# Side-chain substitutions in a minibinder against NusA

The target is the transcription termination/antitermination protein NusA from Bacteroidota.

Target sequence: MRELRNENIDVISFTANPQLYIQRALSPAKISSIRLNEEDRKAEVFLHPDEVSLAIGKGGMNIRLASMLTGYSIDVYRDIEPGEEDIYLDEFSDEIDEWVIEALKDLGLGTAKAVLNAPQHVLDQADLEDSTLQHVLDVLRAEFED

Starting minibinder: SKEEERLLEEYMDQQEFLRELLMRQLRNAKSKKERKRAIENYFKLSADVAALYMRKLRRARAQ

The predicted pose of the binder on its target:
């Protein structure tokens, strides 16, 4: 039972937290982020350019082993440059009323940065009260603040 | 030199891994968008690996 429990703890641990197992398998490479899709058994690992060779190592052996042990296919990507990140407005439905989101999308402003970069005369076409518009802008700006 | 040969072999192995990754992504891709993403990612990562190899090679030759 101790031997089985120890082996099952390892299996349960990586099954319950495959992100952590993948991160440790690629150590000492620093991973910017990992996105998991449990339905597809797919993991996307994002790496800073300076970490790419370290994470791959010799022929990607650690990545291949982590893939076999977790059951996830592991794809490697270059991370997103700071300032290139954008977010769909639909992701803010718990902070911004849905009708406001739809009004902005009808103007062609479907992302946070599209709204933040839009000229005032375009935003005026949404016919939003000033306080509503200010709330939207405050919410979206907060998402890109460090 | 032996250091230069080691660096080249590591570089070649890493590029082969990236090609194998690309081939798997293309085999599994369901759209032109996914294929384009895979190809663009391959060139970016391949350039990152090459840049580090060249930096290490310059340092090895400066010794």
């Amino acid at each position: 039972m101790r031997e089985l429990r120890n082996e099952n703890i390892d299996v349960i641990s990586f099954t319950a937290n495959p992100q952590l197992y993948i991160q440790r398998a690629l150590s000492p490479a620093k991973i910017s982020s990992i996105r998991l899709n449990e339905e597809d058994r797919k993991a996307e690992v994002f790496l800073h350019p300076d970490e790419v060779s370290l994470a791959i190592g010799k022929g990607g052996m650690n990545i291949r082993l982590a893939s076999m042990l977790t059951g996830y296919s592991i794809d490697v990507y270059r991370d997103i440059e700071p300032g290139e990140e954008d977010i769909y407005l639909d992701e803010f439905s718990d902070e911004i009323d849905e009708w406001v989101i739809e009004a902005l999308k009808d103007l062609g402003l479907g992302t946070a940065k599209a709204v933040l970069n839009a000229p005032q005369h375009v935003l005026d076409q949404a016919d939003l009260e000033d306080s509503t518009l200010q709330h939207v802008l405050d919410v979206l700006r907060a998402e890109f603040e460090d | 030199s032996k250091e230069e040969e080691r660096l080249l072999e590591e570089y070649m192995d890493q590029q082969e891994f990236l090609r194998e990754l690309l081939m798997r992504q293309l085999r599994n891709a369901k759209s032109k968008k996914e294929r384009k993403r895979a190809i663009e990612n391959y060139f970016k990562l391949s350039a990152d690996v090459a840049a580090l190899y060249m930096r290490k090679l310059r340092r090895a030759r400066a010794q």

All structures and outcomes described here come from computational predictions assessed at the binding interface, and none has been measured.

## Candidate 1: K44->L

The substitution K44->L is strongly disfavored by the calculation relative to the starting design, which remains the current lead. K44, in the binder's second helix, rests against target R78. Leucine removes a positive charge beside that arginine, which might seem helpful, but the variant cannot be placed reliably on the target. The original contact does not explain so large a setback.

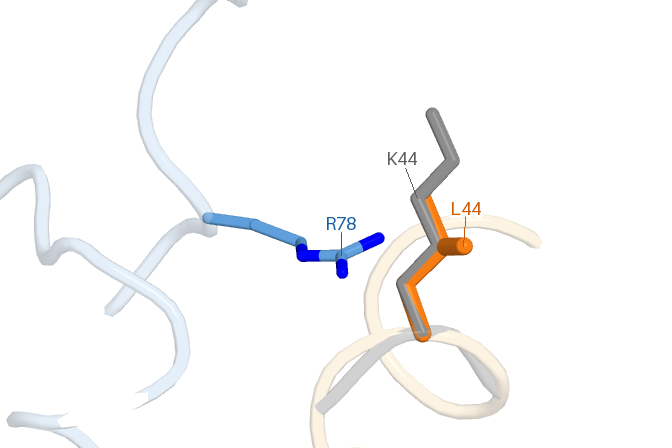
K44->L beside target R78, with the variant overlaid on the earlier pose, the old side chain in gray, the new one in orange and the target in blue. Each close-up shows one of several predicted models, with close polar atoms joined by dashes; the description keeps to bonds found in a majority of the models.

## Candidate 2: L21->M and Q25->M

The calculation strongly disfavors L21->M with Q25->M. Both positions lie in the binder's first helix and face a target strand. In the current lead, L21 packs against target D75 and V76, while Q25 hydrogen-bonds to target D75 and Y77. Methionine cannot reproduce the bonds of a glutamine amide, and it is more flexible than leucine. The binding mode becomes uncertain, and the two effects cannot be separated here.

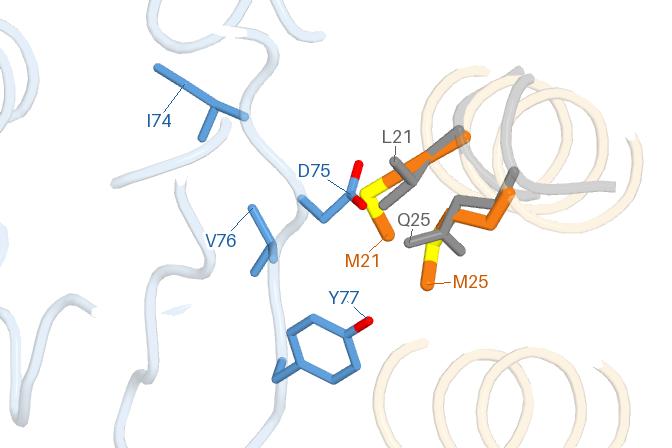
L21->M and Q25->M with target I74, D75, V76 and Y77.

## Candidate 3: Q14->T and N41->F

Combining Q14->T with N41->F is also strongly disfavored. Binder Q14, in the first helix, hydrogen-bonds to the side chain of target S53 and to the backbone of S53 and G57. Binder N41, in the second, bonds to the backbone of target V76 and R78. Threonine has a shorter reach than glutamine and phenylalanine lacks polar groups, so the pair probably weakens both anchors. No dependable complex emerges.

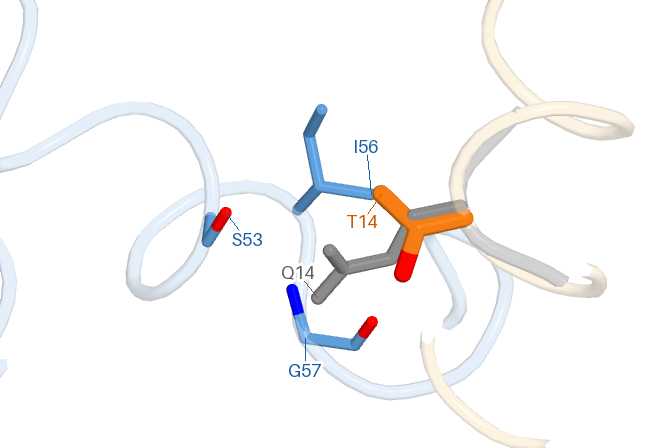
Q14->T near target S53, I56 and G57, with the variant overlaid on the earlier pose.

## Candidate 4: A38->L and L52->F

A38->L together with L52->F is plainly disfavored, though less severely than the preceding candidates. In the binder's second helix, A38 has no consistent partner and L52 only grazes target S53. Larger hydrophobic side chains could in principle reach more of the target, but the variant's placement is too uncertain to show whether they do.

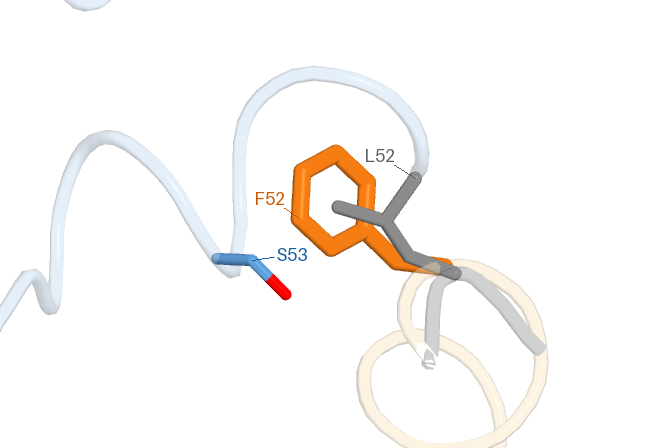
L52->F near target S53, with the variant overlaid on the earlier pose.

## Candidate 5: Q25->M

On its own, Q25->M is strongly disfavored by the calculation, and the starting design is still the current lead. The substitution removes the amide that bonds to target D75 and Y77, and no reliable binding mode is found. In this background, at least, methionine appears to offer too little in exchange. This substitution alone could account for the result of candidate 2.

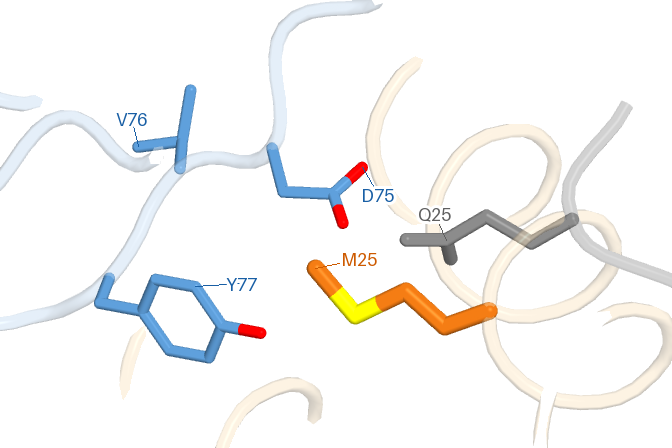
Q25->M with target D75, V76 and Y77.

## Candidate 6: K44->L and L52->F

The pair K44->L and L52->F is plainly favored and becomes the current lead. Binder L44 keeps the lysine's packing against target R78 and also reaches target P82. The ring of binder F52 lies against target S53, which leucine only brushed. Some packing is lost elsewhere: binder L18 leaves target I56, binder L45 leaves target Y77, and binder D48 no longer packs against target R78, although their salt bridge remains.

Added nonpolar coverage is a plausible reason for the gain. However, K44->L was disfavored alone and L52->F was disfavored alongside A38->L, so the credit belongs to the combination.

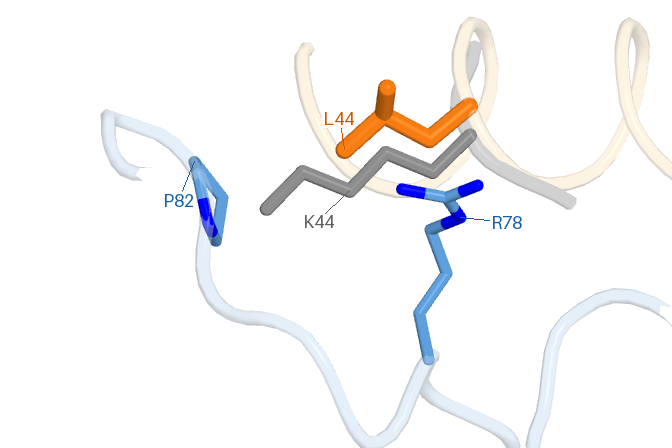
K44->L with target R78 and P82, with the old binder overlaid on the new pose.

## Candidate 7: M12->K

The calculation plainly favors M12->K, which is carried forward into the current lead. Neither methionine nor lysine at this first-helix position makes a lasting contact with the target, so the contacts do not explain the gain. Lysine may simply suit an exposed position on a helix rich in acidic residues.

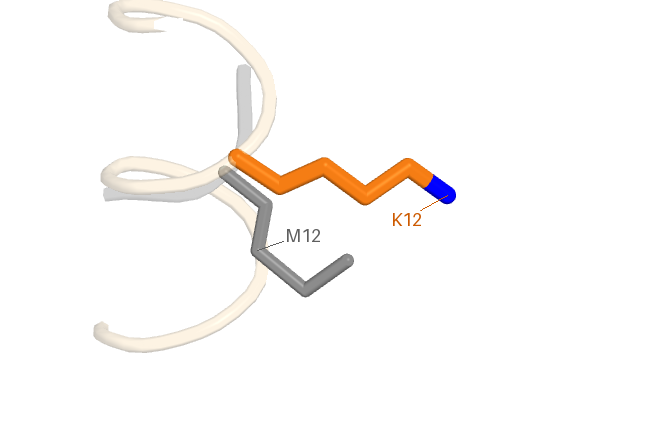
M12->K, with no target residue close enough to be drawn.

## Candidate 8: N41->F

N41->F is strongly disfavored. Like the asparagine, binder F41 packs against target Y77, but the hydrogen bonds to the backbone of target V76 and R78 disappear. Binder L18 regains its contact with target I56, which does not make up the difference. Exposed backbone groups along a strand need polar partners, and covering them with a ring probably leaves them unsatisfied.

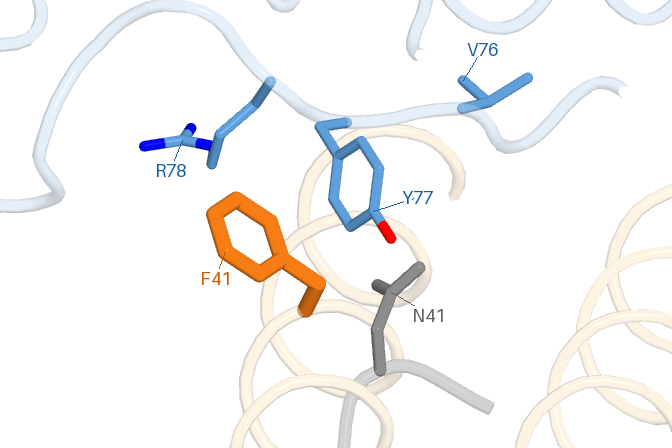
N41->F with target V76, Y77 and R78.

## Candidate 9: Q25->M and A38->L

Together, Q25->M and A38->L are plainly favored by the calculation, and both enter the current lead. Binder M25 gives up the glutamine's hydrogen bonds but packs against target D75 and Y77. Binder L38 also reaches Y77, where alanine had no steady contact. Elsewhere, binder L18 packs against target I56, and binder L21 shifts from target D75 to V76. Binder R37 loses both its salt bridge to target E44 and its unfavorable proximity to target R35.

Methionine and leucine appear to form a shared hydrophobic patch for the tyrosine ring. Each appeared earlier in disfavored candidates, but the background has also changed since then, so neither can be credited separately.

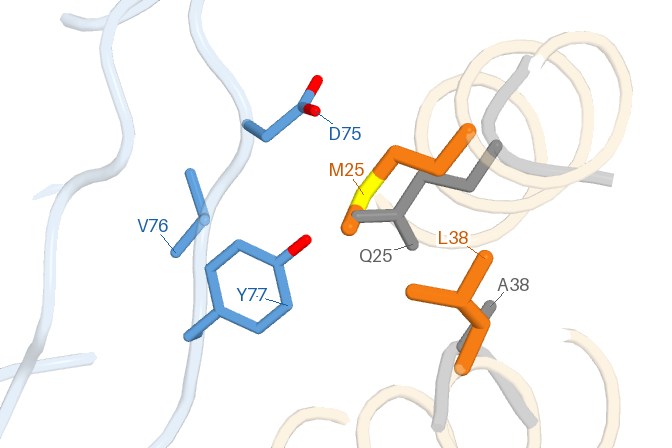
Q25->M and A38->L with target D75, V76 and Y77, with the old binder overlaid on the new pose.

## Candidate 10: Q14->A and D48->E

Against the new current lead, Q14->A with D48->E is strongly disfavored. Alanine cannot make the hydrogen bonds that binder Q14 forms with target S53 and G57. Binder D48, in the second helix, sits against target P49, V52 and R78 and forms a salt bridge with the arginine. Glutamate keeps the charge but extends it farther, perhaps too far for this site. The variant has no trustworthy pose, and either substitution could be responsible.

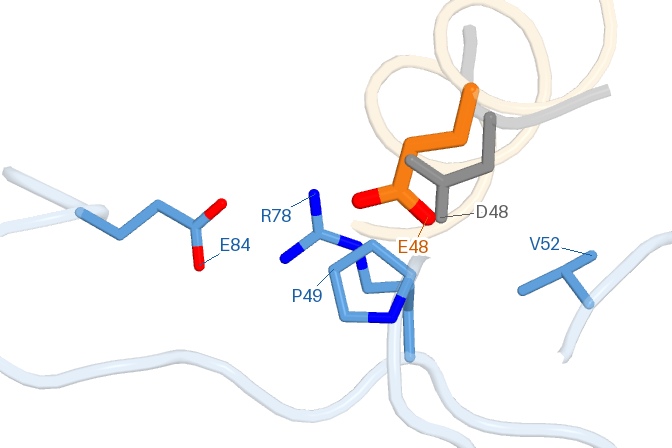
D48->E near target P49, V52, R78 and E84, with the variant overlaid on the earlier pose.

## Candidate 11: K36->R and F52->L

The calculation plainly disfavors K36->R combined with F52->L. Binder K36, in the second helix, has no regular partner, whereas R36 packs against target E91 and forms a salt bridge with it. Restoring leucine at binder position 52 reduces the packing on target S53 to a glancing touch. A peripheral salt bridge, which must compete with water, may be worth less than the ring's packing, though neither substitution is tested alone.

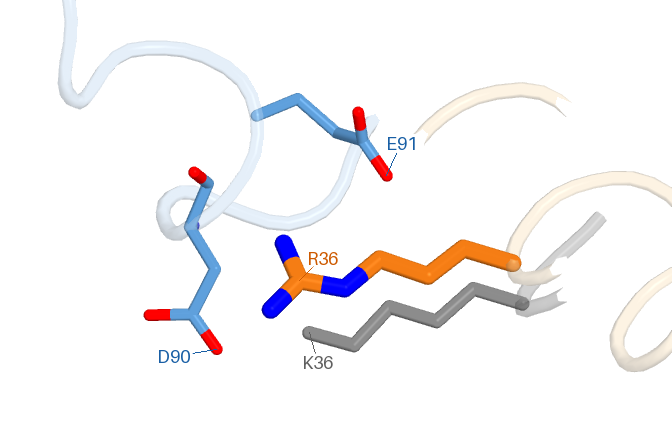
K36->R with target D90 and E91.

## Candidate 12: N41->S

N41->S is strongly disfavored, even though serine is small and polar. Its hydroxyl is probably too short to replace an amide that can both donate and accept hydrogen bonds along the backbone of target V76 and R78. The complex is no longer predicted with confidence. Together with the phenylalanine result, this suggests that binder position 41 needs a particular geometry as well as polarity.

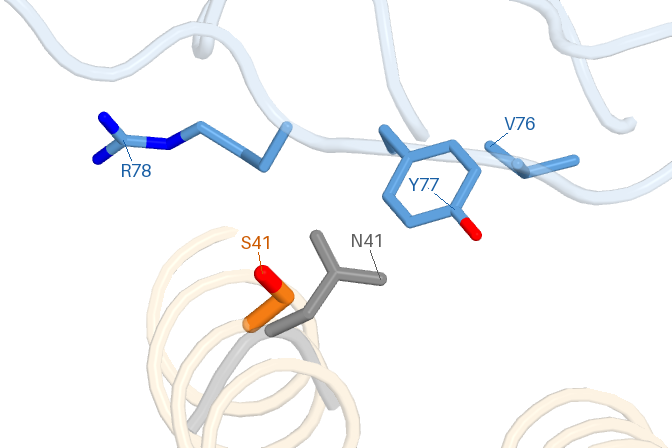
N41->S near target V76, Y77 and R78, with the variant overlaid on the earlier pose.

## Candidate 13: N41->W and D48->M

With N41->W and D48->M, the design is again strongly disfavored by the calculation. Tryptophan puts a bulky ring where binder N41 meets the target backbone, and methionine removes the charge that pairs binder D48 with target R78. No reliable placement results. The outcome agrees with the other replacements of N41 and so says little about position 48 itself.

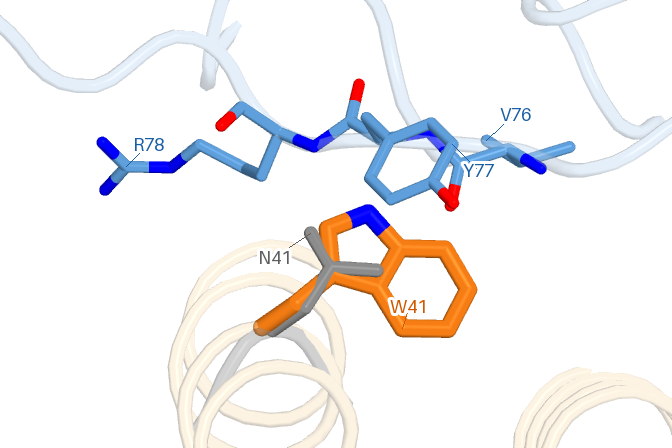
N41->W near target V76, Y77 and R78, with the variant overlaid on the earlier pose.

## Candidate 14: K36->R and L45->K

Pairing K36->R with L45->K is strongly disfavored. Binder K36 makes no steady contact in the current lead, but L45, in the same helix, nests against target V52, V76 and R78. Lysine there would bring a positive charge among valines and next to an arginine. This makes L45->K the likelier cause, although the pairing and the variant's uncertain pose leave that an inference.

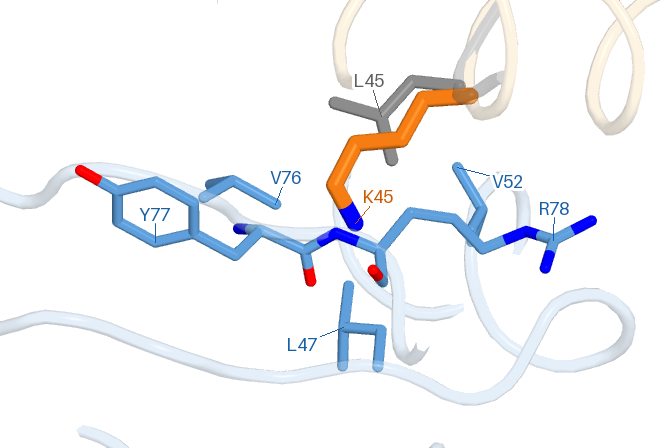
L45->K near target L47, V52, V76, Y77 and R78, with the variant overlaid on the earlier pose.

## Candidate 15: L18->Q

The calculation strongly disfavors L18->Q. Binder L18, in the first helix, packs against target I56, whereas glutamine only skims V52 and I56. Binder Q14, one helical turn away, also loses its hydrogen bond to the side chain of target S53. A polar amide seems poorly suited to this hydrophobic surface, and it may unsettle the neighboring anchor as well.

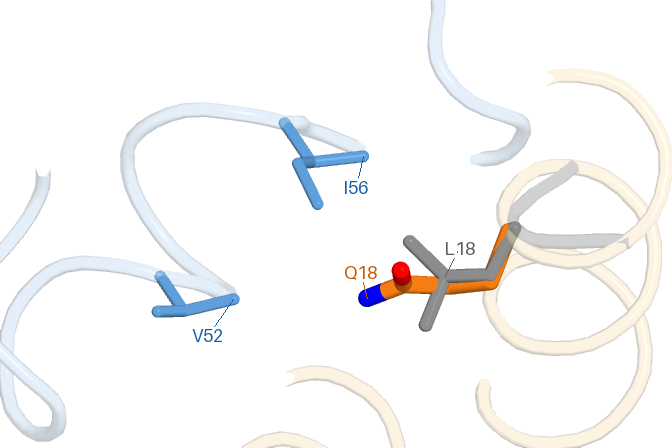
L18->Q with target V52 and I56, with the old binder overlaid on the new pose.

## Candidate 16: R24->M

R24->M is likewise strongly disfavored. From the binder's first helix, R24 hydrogen-bonds to target S73 and the backbone of I74, and forms a salt bridge with D75. Methionine retains much of the length but lacks the charge and the hydrogen-bond donors. It makes no stable contact, and the binder shifts on the target, suggesting that the arginine helps fix its position along the strand.

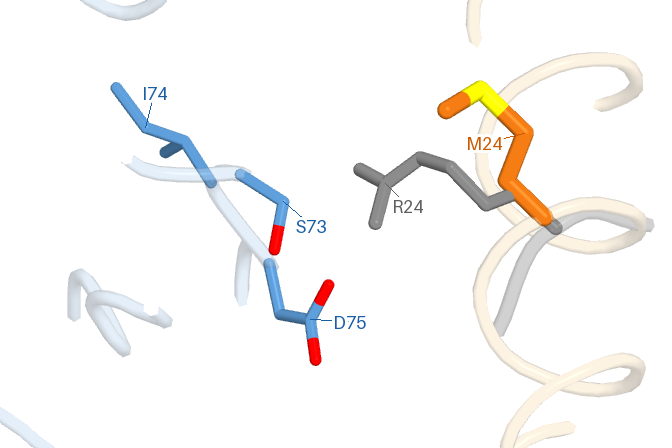
R24->M with target S73, I74 and D75.

## Candidate 17: K36->F

K36->F is neither favored nor disfavored to any clear degree, and the current lead keeps its lysine. Binder K36 has no steady target contact, and the phenylalanine only brushes target Y88. The position seems peripheral enough to tolerate very different chemistry without gaining from it.

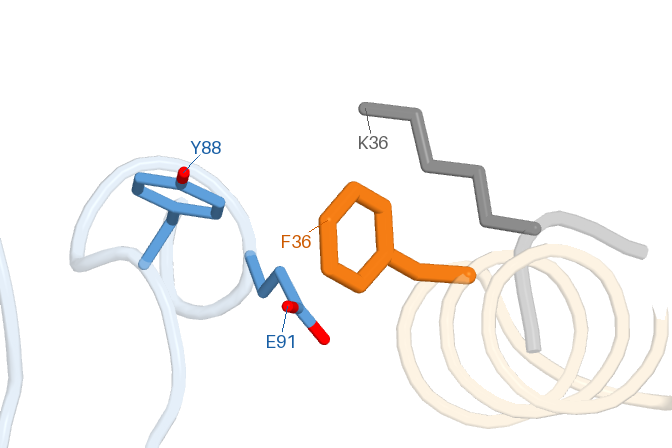
K36->F with target Y88 and E91.

## Candidate 18: F17->Q

The substitution F17->Q is strongly disfavored by the calculation. Binder F17, in the first helix, lies across target I56, G59, G60, I63 and R64. Because glycines lack side chains, a flat ring can approach this loop closely while reaching the flanking isoleucines. Glutamine keeps only the glycine contacts. Binder D13 gains a hydrogen bond to the backbone of target G59, but this apparently cannot replace the lost hydrophobic packing.

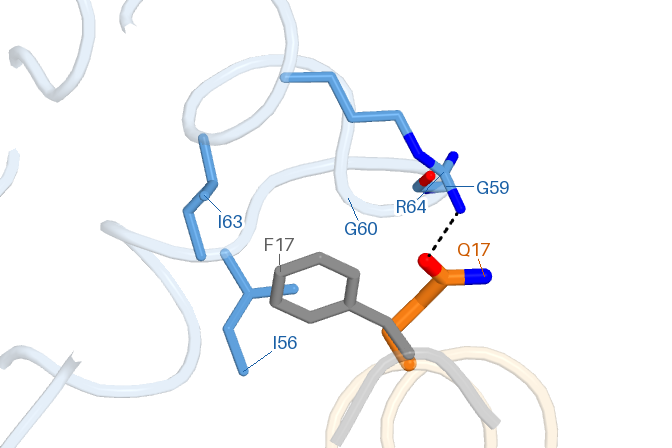
F17->Q with target I56, G59, G60, I63 and R64.

## Candidate 19: L21->E and F52->S

L21->E with F52->S is plainly disfavored, leaving the current lead unchanged. Binder L21 packs against target V76, while glutamate makes only marginal contact with target I74 and brings a negative charge near the acidic D75. Serine at binder position 52 scarcely reaches target S53, which the phenylalanine covered. Both substitutions give up packing, and their shares of the loss cannot be distinguished.

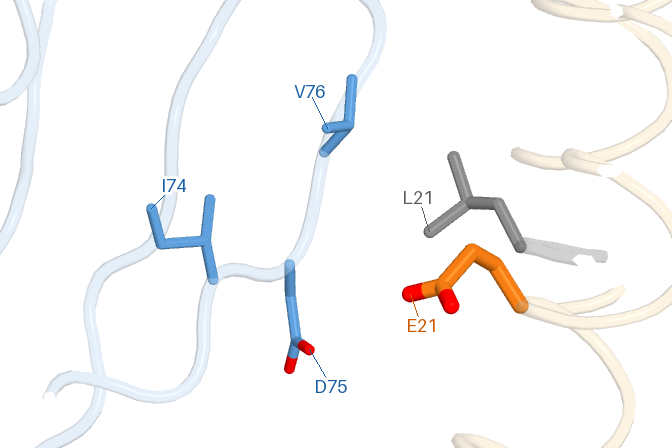
L21->E with target I74, D75 and V76.

## The final design

The best design overall is candidate 9, which carries M12->K, Q25->M, A38->L, K44->L and L52->F. The calculation strongly favors it over the starting design and predicts its interface with confidence.

Final sequence: SKEEERLLEEYKDQQEFLRELLMRMLRNAKSKKERKRLIENYFLLSADVAAFYMRKLRRARAQ

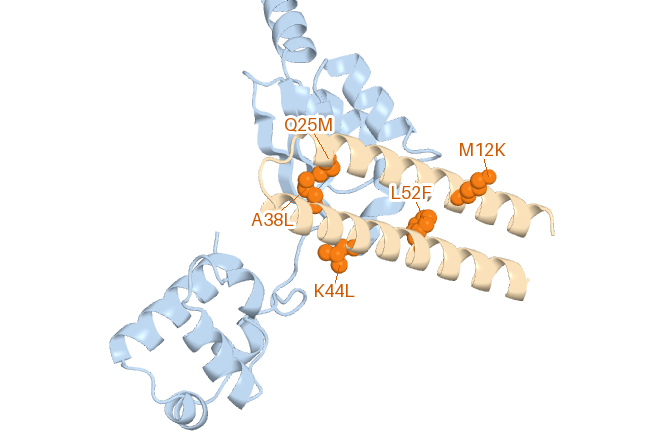
The final complex, with the target in pale blue, the binder in pale orange and the side chains that differ from the start as orange spheres.

## What the predictions favor against NusA

Along the target strand from S73 to R78, the predictions favor precisely matched polar side chains. Binder R24 supplies a long, positively charged donor for target S73, I74 and D75, and binder N41 supplies a compact amide for the backbone of V76 and R78. Binder Q14 appears to play a similar role at target S53 and G57, as does the short acid D48 at target R78, although both were changed only in pairs. The salt bridge from binder E20 to target R64 is retained but untested.

Around these anchors, the predictions favor hydrophobic packing. Binder F17 provides an aromatic ring for the target's glycine loop and flanking isoleucines, and binder L18 covers target I56. Paired substitutions also support keeping binder L21 and L45 against the target's valines. The gains at the interface come from binder M25 with L38 at target Y77, and from binder L44 with F52 at target R78 and S53. These are best kept as pairs, since Q25->M and K44->L were each disfavored alone in the starting design. Away from the interface, lysine is favored at binder position 12, while position 36 accepts lysine or phenylalanine about equally.

The calculations argue against replacing N41 with a ring or a shorter polar group, stripping the charge from R24, or putting polar or charged residues at binder positions 17, 18, 21 and 45. A new salt bridge or hydrogen bond at the margin is not predicted to compensate for lost packing.